# Designing a minibinder for DNA polymerase III subunit chi

How does a small helical protein hold on to a surface that is oily and polar at once? The site studied here, on DNA polymerase III subunit chi from Rhodoferax sp., mixes tryptophan, phenylalanine and methionine with charged side chains and a long stretch of loop. A binder has to cover the greasy parts without stranding polar groups away from water.

The target sequence: MTAVAFHFNVDDRLGYACRWLRKAVNQRARVVVIGPPKTLQELDLALWTLSETEFLPHCQSAASPEMVERSPIVLVNSVETGMHGDIMLNLGDHVPVGFEQFERVTEVVTQGEVERASARQRWKHYQASGCTIVQHDLAPQGGR

The starting binder, 84 residues long: MSKEEYGLEGIRKVLRGEPVSPEELAAFSPQVVEMAKLIHNSKSINEVAERAYKAIVFNDVTELERKFLFAVAYTKIKKLLREQ

The predicted pose of the binder on its target:
């Protein structure tokens, strides 16, 4: 049964995604990241520049089989590539077809109204699919 | 000064854009030093990424050597971004 985590009120989507990916890899998870090609190109660069000293190995699903096998982070445009992993990170606007194959799905939602409305529709879809859903509010809570 | 201490100083110099001394380079195998030169001489971010990935992931390098190769890649990517 797939568990879904929504992270709301994210200011810097790509920066947050990079830090989240670092944590997931440090916990030995294999992550499949789905999103539009331009978003994935920006993420690719961000992963190279996240830290001065720590490399997070990553590749596209079209890379050689050895690269895909050795990379804890695989970037995909579509789940139809058949990539299996522990966690799917969704950077797109739609519920990915085939999300049910993953133990966990992570959603990252910025503060714009269009983004929130899209996220509410994805939430309803996951809920209708019988997923356990949790949310994390990243907005500061009355303090600094 | 231990081999690790020389290597860490070499890594810090790479990140600062300073020349690495022969004693600091001796902390790394000749093959790793050659791979670092290839990364440093790359002409595009894509070349840096490809060369660094292959150097770090496809070779049996020490943790210190992994940090060195990545520092070279990181510094080169930052330089290329400033030039765009």
């Amino acid at each position: 049964m797939t568990a879904v985590a929504f992270h709301f009120n994210v200011d810097d989507r790509l920066g947050y995604a990079c830090r989240w990916l670092r944590k997931a890899v440090n916990q030995r998870a294999r992550v499949v990241v789905i999103g539009p090609p331009k978003t994935l190109q920006e993420l690719d660069l961000a992963l190279w520049t996240l830290s001065e000293t720590e490399f997070l190995p990553h590749c596209q699903s079209a890379a050689s089989p050895e690269m895909v096998e050795r990379s804890p982070i695989v970037l995909v445009n579509s789940v139809e590539t058949g990539m299996h992993g522990d966690i799917m990170l969704n950077l797109g606007d739609h519920v990915p077809v085939g999300f049910e194959q993953f133990e966990r799905v992570t959603e990252v939602v910025t503060q714009g109204e269009v983004e929130r409305a899209s996220a509410r529709q994805r939430w309803k879809h996951y809920q209708a699919s019988g997923c356990t859903i949790v949310q994390h509010d990243l907005a500061p809570q009355g303090g600094r | 000064m231990s081999k690790e201490e020389y290597g860490l100083e070499g890594i810090r110099k790479v990140l600062r854009g300073e020349p690495v001394s022969p004693e600091e380079l001796a902390a790394f195998s000749p093959q790793v030093v050659e791979m670092a030169k290839l990364i440093h001489n790359s002409k595009s971010i894509n070349e840096v990424a490809e060369r660094a990935y292959k150097a770090i992931v496809f070779n049996d390098v020490t943790e210190l050597e992994r940090k060195f190769l990545f520092a070279v890649a990181y510094t080169k990517i930052k330089k290329l971004l400033r030039e765009q």

All structures and binding effects described here were inferred by computation, and none was observed in an experiment.

The binder met the target mainly through helices 4 and 5, with a contribution from helix 1. A script chose the substitutions, always in the binder, and each variant was compared with the working design, the best one up to that point.

## 1. Phe70 to Leu

Phe70, on binder helix 5, lay against the target's Trp48 and its loop from Glu52 to Phe55. Scored against the target, the leucine variant showed a large loss in predicted affinity and was dropped.

Leucine still met target Thr53, Glu54 and Phe55 but no longer reached Trp48 or Glu52. It was probably too short to span the site.

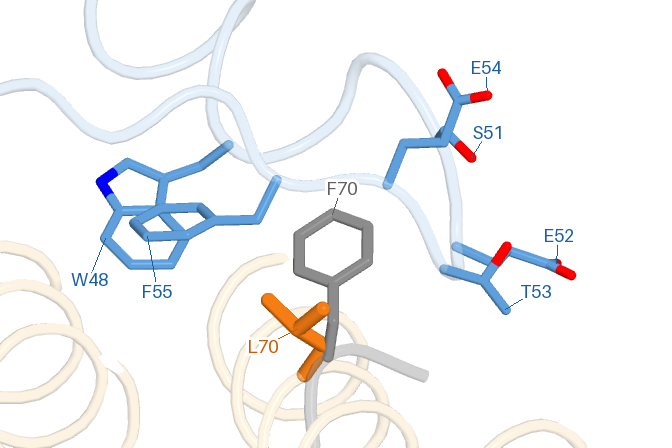
Phe70 to Leu beside target Trp48 and Ser51 through Phe55, with the old side chain gray, the new one orange and target residues blue. Here and below, any dashes link polar atoms that lie close in one sampled model; some don't hold up in repeat predictions, and the text doesn't count them.

## 2. Leu15 to Asn

Leu15, on helix 1, rested against the target's Glu52. Predicted binding after the change to asparagine was much weaker, so leucine stayed.

Asn15 made no lasting contact with the target. Glutamate has a short hydrocarbon stem beneath its charge, which leucine may cover better than a polar amide can.

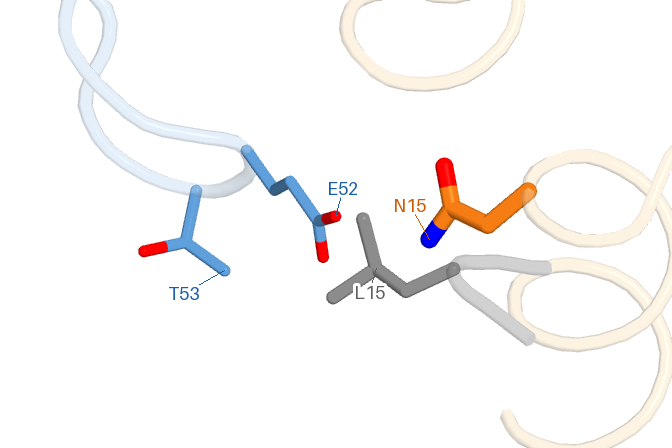
Leu15 to Asn, with target Glu52 and Thr53.

## 3. Ala49 to Asp

Ala49, on helix 4, sat against the target's Trp48. Once aspartate was in place, binding was expected to fall far below that of the working design, and the variant was discarded.

The model could not place this binder on the target with confidence, leaving no contacts to interpret. Burying a carboxylate against a tryptophan ring would plausibly be costly, since the charge must give up its water.

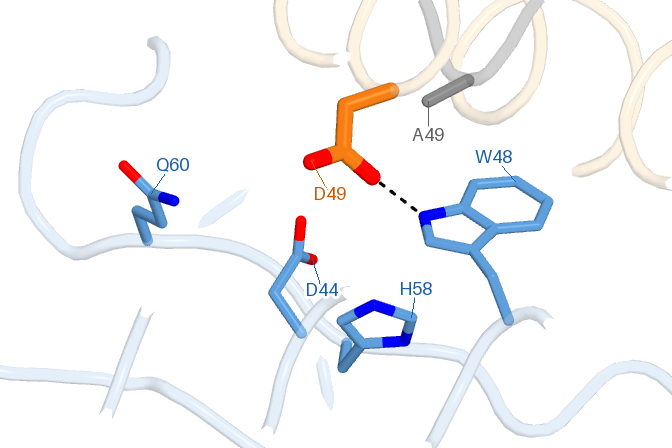
Ala49 to Asp, with target Asp44, Trp48, His58 and Gln60.

## 4. Leu81 to Phe

Leu81, near the end of helix 5, touched the target's Leu45. Think of phenylalanine here as a downgrade to predicted binding, and it was not kept.

Phe81 still touched Leu45, and the binder's Tyr53 gained a hydrogen bond to the backbone of target Ser71. These contacts do not explain the loss.

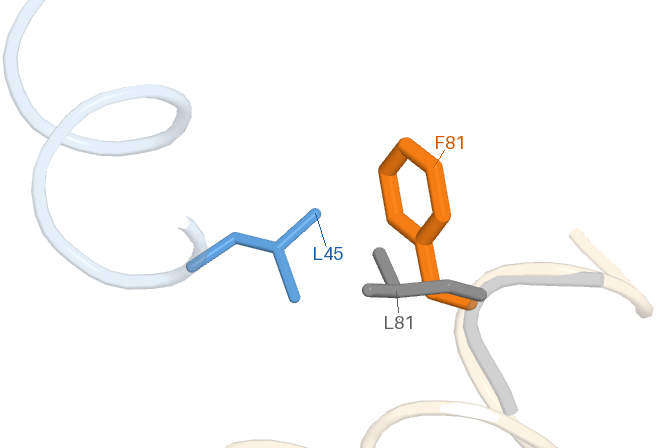
Leu81 to Phe by target Leu45, with the old binder laid onto the new pose.

## 5. Tyr74 to Phe

Tyr74, on helix 5, covered the target's Thr49, Ser51 and Glu52. The phenylalanine variant showed essentially no change in computed affinity, and the working design retained tyrosine.

Phe74 covered the same residues, suggesting that the ring did the work and the hydroxyl added little.

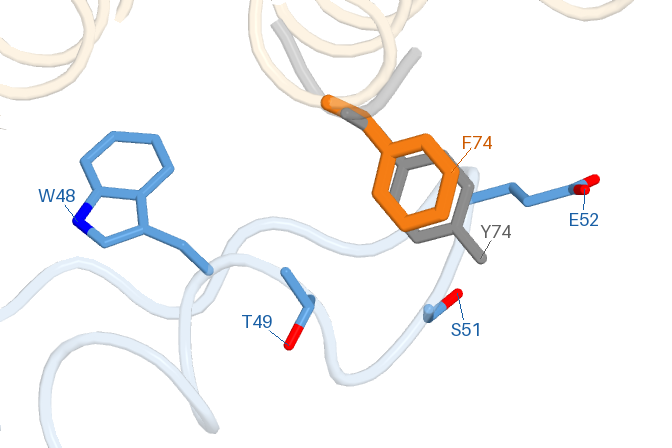
Tyr74 to Phe, with target Trp48, Thr49, Ser51 and Glu52.

## 6. Ala73 to Phe

Ala73, also on helix 5, only grazed the target's Trp48. With phenylalanine there, modelled binding was much weaker, and alanine stayed.

The new ring reached target Trp48 and Phe55, but helix 4 paid for it. Binder Ala52 lost Trp48, Tyr53 lost its hydrogen bond to the target's Met67 backbone, and Val57 stopped nestling against target Arg70. The extra bulk seems to have crowded an existing fit.

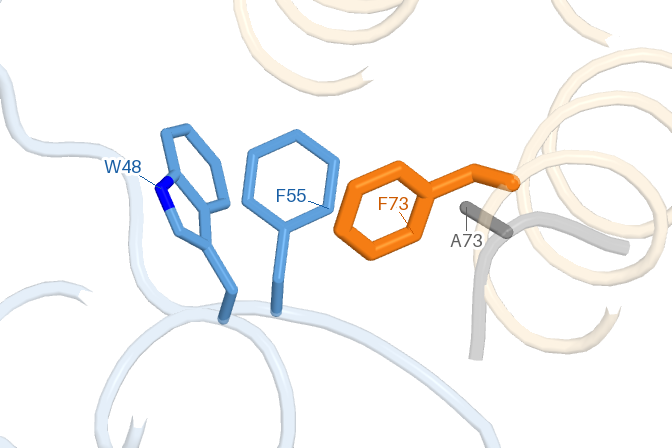
Ala73 to Phe, with target Trp48 and Phe55.

## 7. Leu15 to Ser and Ile77 to Arg

Leu15 on helix 1 contacted the target's Glu52, while Ile77 on helix 5 leaned on its Trp48. With serine and arginine in their places, binding was expected to decrease sharply, and neither was carried forward.

No reliable bound arrangement emerged. Both substitutions replaced a nonpolar contact with a polar or charged side chain, and design 2 had hinted that position 15 was sensitive, but the blame cannot be divided.

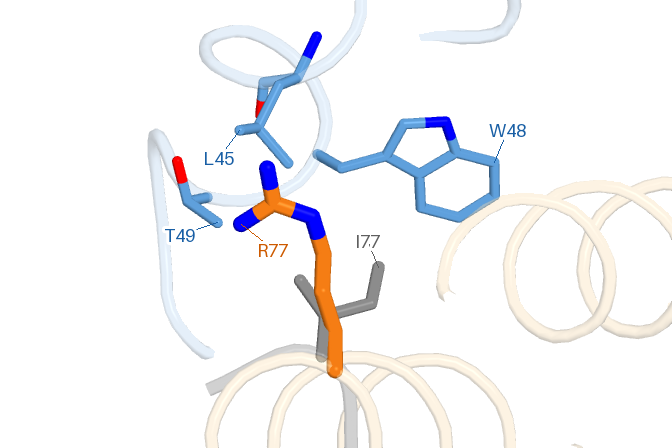
Ile77 to Arg near target Leu45, Trp48 and Thr49, with the variant laid onto the earlier design's pose.

## 8. Tyr53 to Phe

Tyr53, on helix 4, lay against the target's Phe55, Pro57 and Met67 and hydrogen-bonded to its Ser71 and the Met67 backbone. Phenylalanine counted as an upgrade to predicted binding, and this variant became the working design.

Phe53 touched target Pro57, His58, Met67 and Ser71, and binder Lys54 also reached Met67. A buried hydroxyl must repay the cost of leaving water. This one's hydrogen bonds may not have done so, and the bare ring may have settled more comfortably.

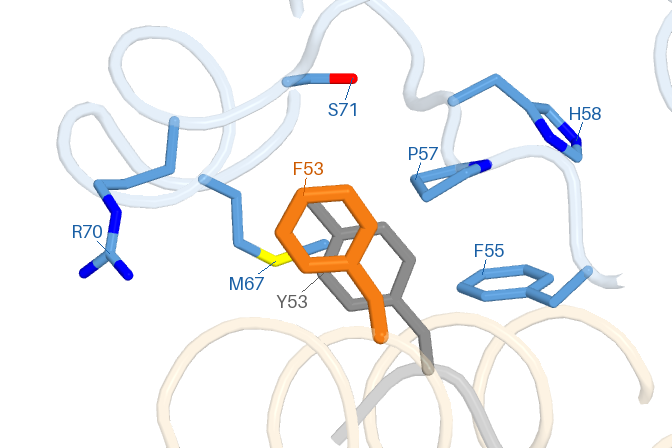
Tyr53 to Phe, with target Phe55, Pro57, His58, Met67, Arg70 and Ser71.

## 9. Phe58 to Leu and Arg66 to Asn

Phe58, on helix 4, contacted the target's Glu66, Met67 and Arg70. The binder's Arg66, on helix 5, hydrogen-bonded to the backbone of target Phe55. The variant with leucine and asparagine showed a gain in predicted affinity, and both joined the working design.

Leu58 kept target Glu66 and Arg70, Asn66 had no steady partner, and binder Phe53 lost target Pro57. These losses do not account for the improvement, and neither substitution can be credited alone.

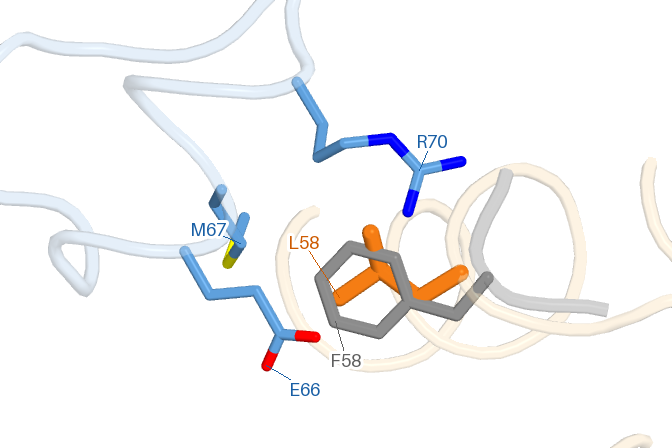
Phe58 to Leu, with target Glu66, Met67 and Arg70.

## 10. Ile45 to Val and Glu50 to Leu

On helix 4, the binder's Ile45 touched the target's Leu45, and Glu50 just brushed its Met67. Predicted binding after the switch to valine and leucine was weaker, so both were dropped.

Leu50 settled onto Met67, but binder Lys54 lost that contact and the shorter Val45 had no stable hold on the target. The pair may have given up more than it gained, though either substitution could be responsible.

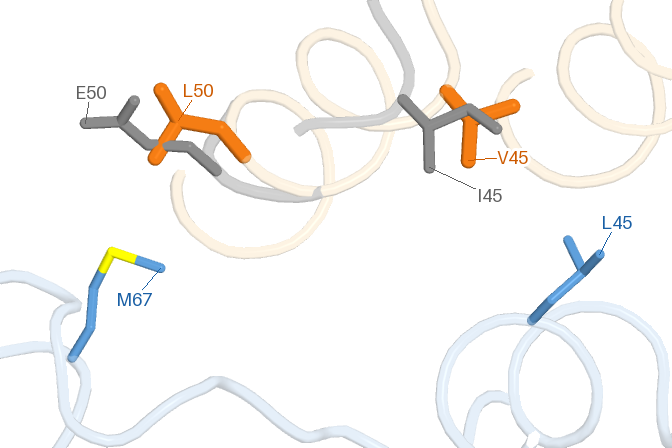
Glu50 to Leu and Ile45 to Val, with target Leu45 and Met67.

## 11. Phe53 to Gln

Phe53 on helix 4 now sat among the target's His58, Met67, Arg70 and Ser71. Once glutamine replaced it, binding was expected to drop steeply, and phenylalanine stayed.

Gln53 instead touched target Trp48 and hydrogen-bonded to His58. Neighbors shifted too: binder Val57 and Leu58 gained target Met67, while Val57 lost Pro57 and binder Ile45 lost Leu45. New hydrogen bonds apparently could not replace a ring that filled the space.

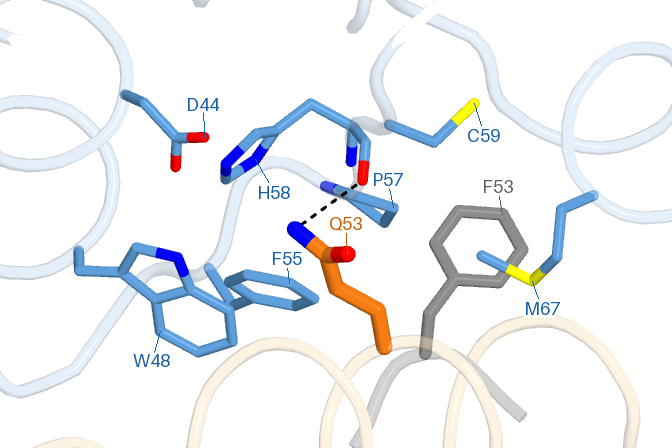
Phe53 to Gln, with target Asp44, Trp48, Phe55, Pro57, His58, Cys59 and Met67.

## 12. Phe70 to Lys

In the working design, Phe70 on helix 5 spanned the target's Trp48 and Ser51 through Phe55. Think of lysine as an upgrade to modelled binding, and it was carried forward.

Lys70 lay along target Trp48, Thr53, Glu54 and Phe55 and hydrogen-bonded to the backbones of Trp48 and Ser51. Binder Leu15, Val57 and Lys67 also picked up contacts with target Glu52, Phe55 and Thr53, respectively. Lysine probably supplied the reach that leucine lacked, with a hydrocarbon chain for packing and an amine for backbone carbonyls.

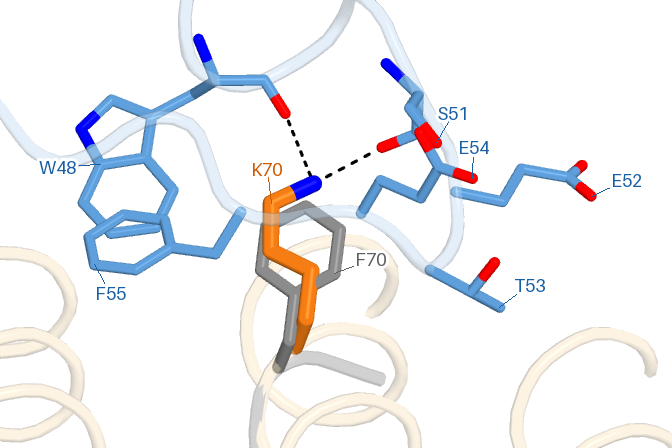
Phe70 to Lys, with target Trp48 and Ser51 through Phe55.

## 13. Phe53 to Met and Lys67 to Arg

Phe53 on helix 4 touched the target's Phe55, His58, Met67, Arg70 and Ser71, and Lys67 on helix 5 touched its Thr53. The variant with methionine and arginine showed a large loss in computed affinity and was set aside.

Met53 gained target Trp48 and Pro57 but left Arg70 and Ser71, while binder Arg67 found no steady contact. The drift toward Trp48 echoed glutamine's, suggesting that a rigid ring holds this position best, although the arginine may share the blame.

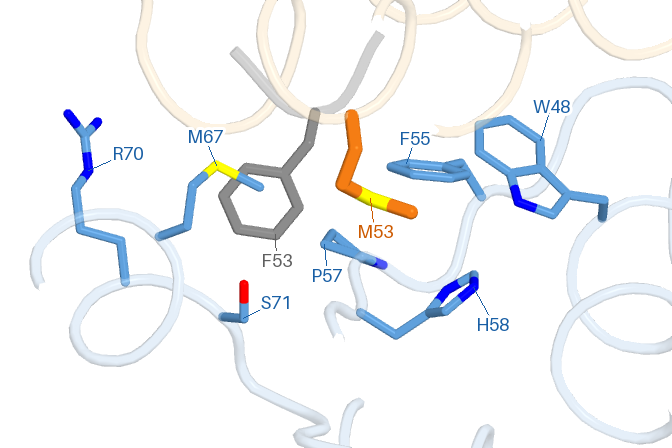
Phe53 to Met, with target Trp48, Phe55, Pro57, His58, Met67, Arg70 and Ser71.

## 14. Leu58 to Tyr

Leu58, on helix 4, rested on the target's Glu66 and Arg70. Predicted binding after the change to tyrosine was about the same, and leucine remained.

Tyr58 kept both contacts and hydrogen-bonded to the target's Met67 backbone. Binder Phe53 regained target Pro57, while Val57 gained side-chain contact with target Arg70 but lost its backbone hydrogen bond there and its contact with Phe55. Gains and losses may have cancelled.

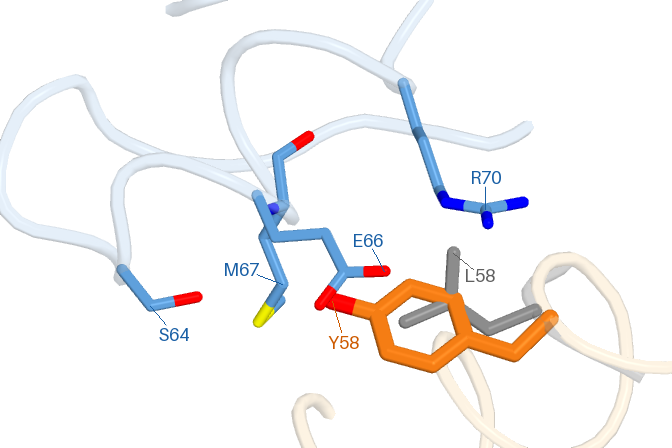
Leu58 to Tyr, with target Ser64, Glu66, Met67 and Arg70.

## 15. Lys67 to His and Ala71 to His

On helix 5, Lys67 touched the target's Thr53, and Ala71 only skimmed its Glu52 and Thr53. With histidine at both positions, binding was expected to decrease greatly, and the pair was dropped.

His67 kept Thr53, and His71 formed a backbone-to-backbone hydrogen bond with Glu52. However, binder Leu15 lost Glu52 and Lys70 lost target Glu54. One or both rings may have disturbed the fit along the loop.

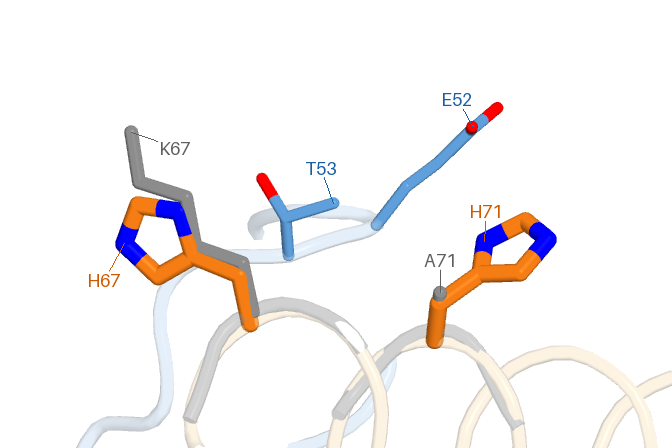
Lys67 to His and Ala71 to His, with target Glu52 and Thr53.

## 16. Lys70 to Asn

Lys70 on helix 5 touched the target's Trp48 and Thr53 through Phe55, hydrogen-bonding to the backbones of Trp48 and Ser51. Asparagine amounted to a major downgrade to predicted binding, so lysine stayed.

Asn70 hydrogen-bonded to the target backbone at Ser51 and Glu52, and binder Ala71 also bonded to Glu52. Yet asparagine lost target Glu54 and, like leucine, Trp48. Hydrogen bonding without length was apparently not enough.

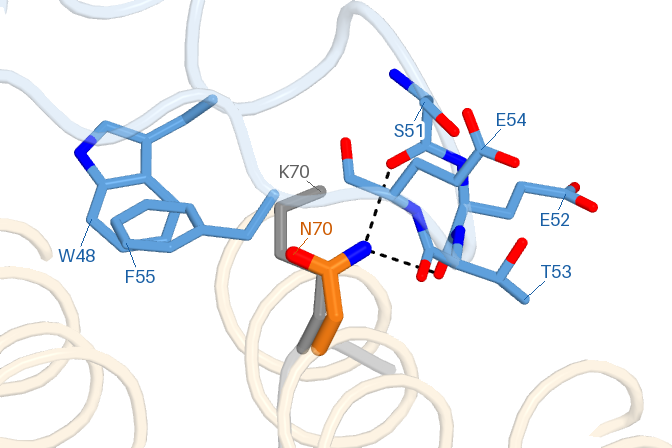
Lys70 to Asn, with target Trp48 and Ser51 through Phe55.

## The final design

The best binder was design 12, which combined Tyr53 to Phe, Phe58 to Leu, Arg66 to Asn and Phe70 to Lys. Its interface was modelled with confidence, and its predicted binding was far stronger than the starting binder's.

Its sequence: MSKEEYGLEGIRKVLRGEPVSPEELAAFSPQVVEMAKLIHNSKSINEVAERAFKAIVLNDVTELENKFLKAVAYTKIKKLLREQ

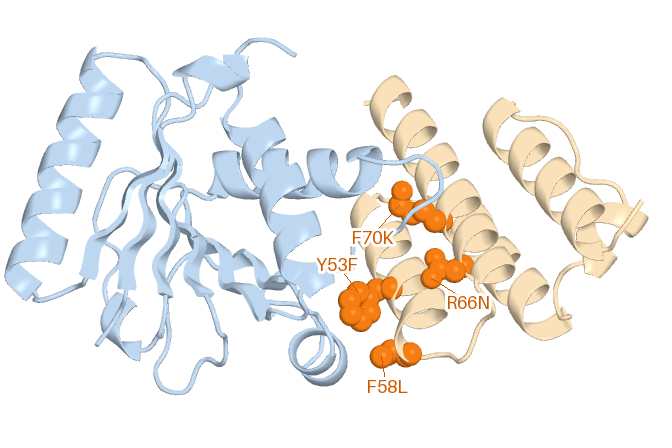
The whole final complex, with the target pale blue, the binder pale orange and side chains that differ from the start as orange spheres.

## What this target wants

The predictions favored a close, nonpolar fit around the target's Trp48, supplied by binder Ala49, Ala52 and Ile77. Aspartate at 49 and a bulky ring at nearby 73 both fared badly.

At binder position 53 they favored phenylalanine over tyrosine or glutamine, with Ile56 and Val57 alongside covering target Phe55 and Pro57. At position 70 they favored lysine, long enough to touch Trp48 and able to hydrogen-bond to the target's backbone. Shorter leucine and asparagine were poor substitutes.

Toward the edges, leucine was preferred to asparagine at binder position 15 and to phenylalanine at 81. Position 74 accepted either tyrosine or phenylalanine, and 58 either leucine or tyrosine. Overall, the predictions argued against adding bulk or hydrogen bonds at the expense of the packing already in place.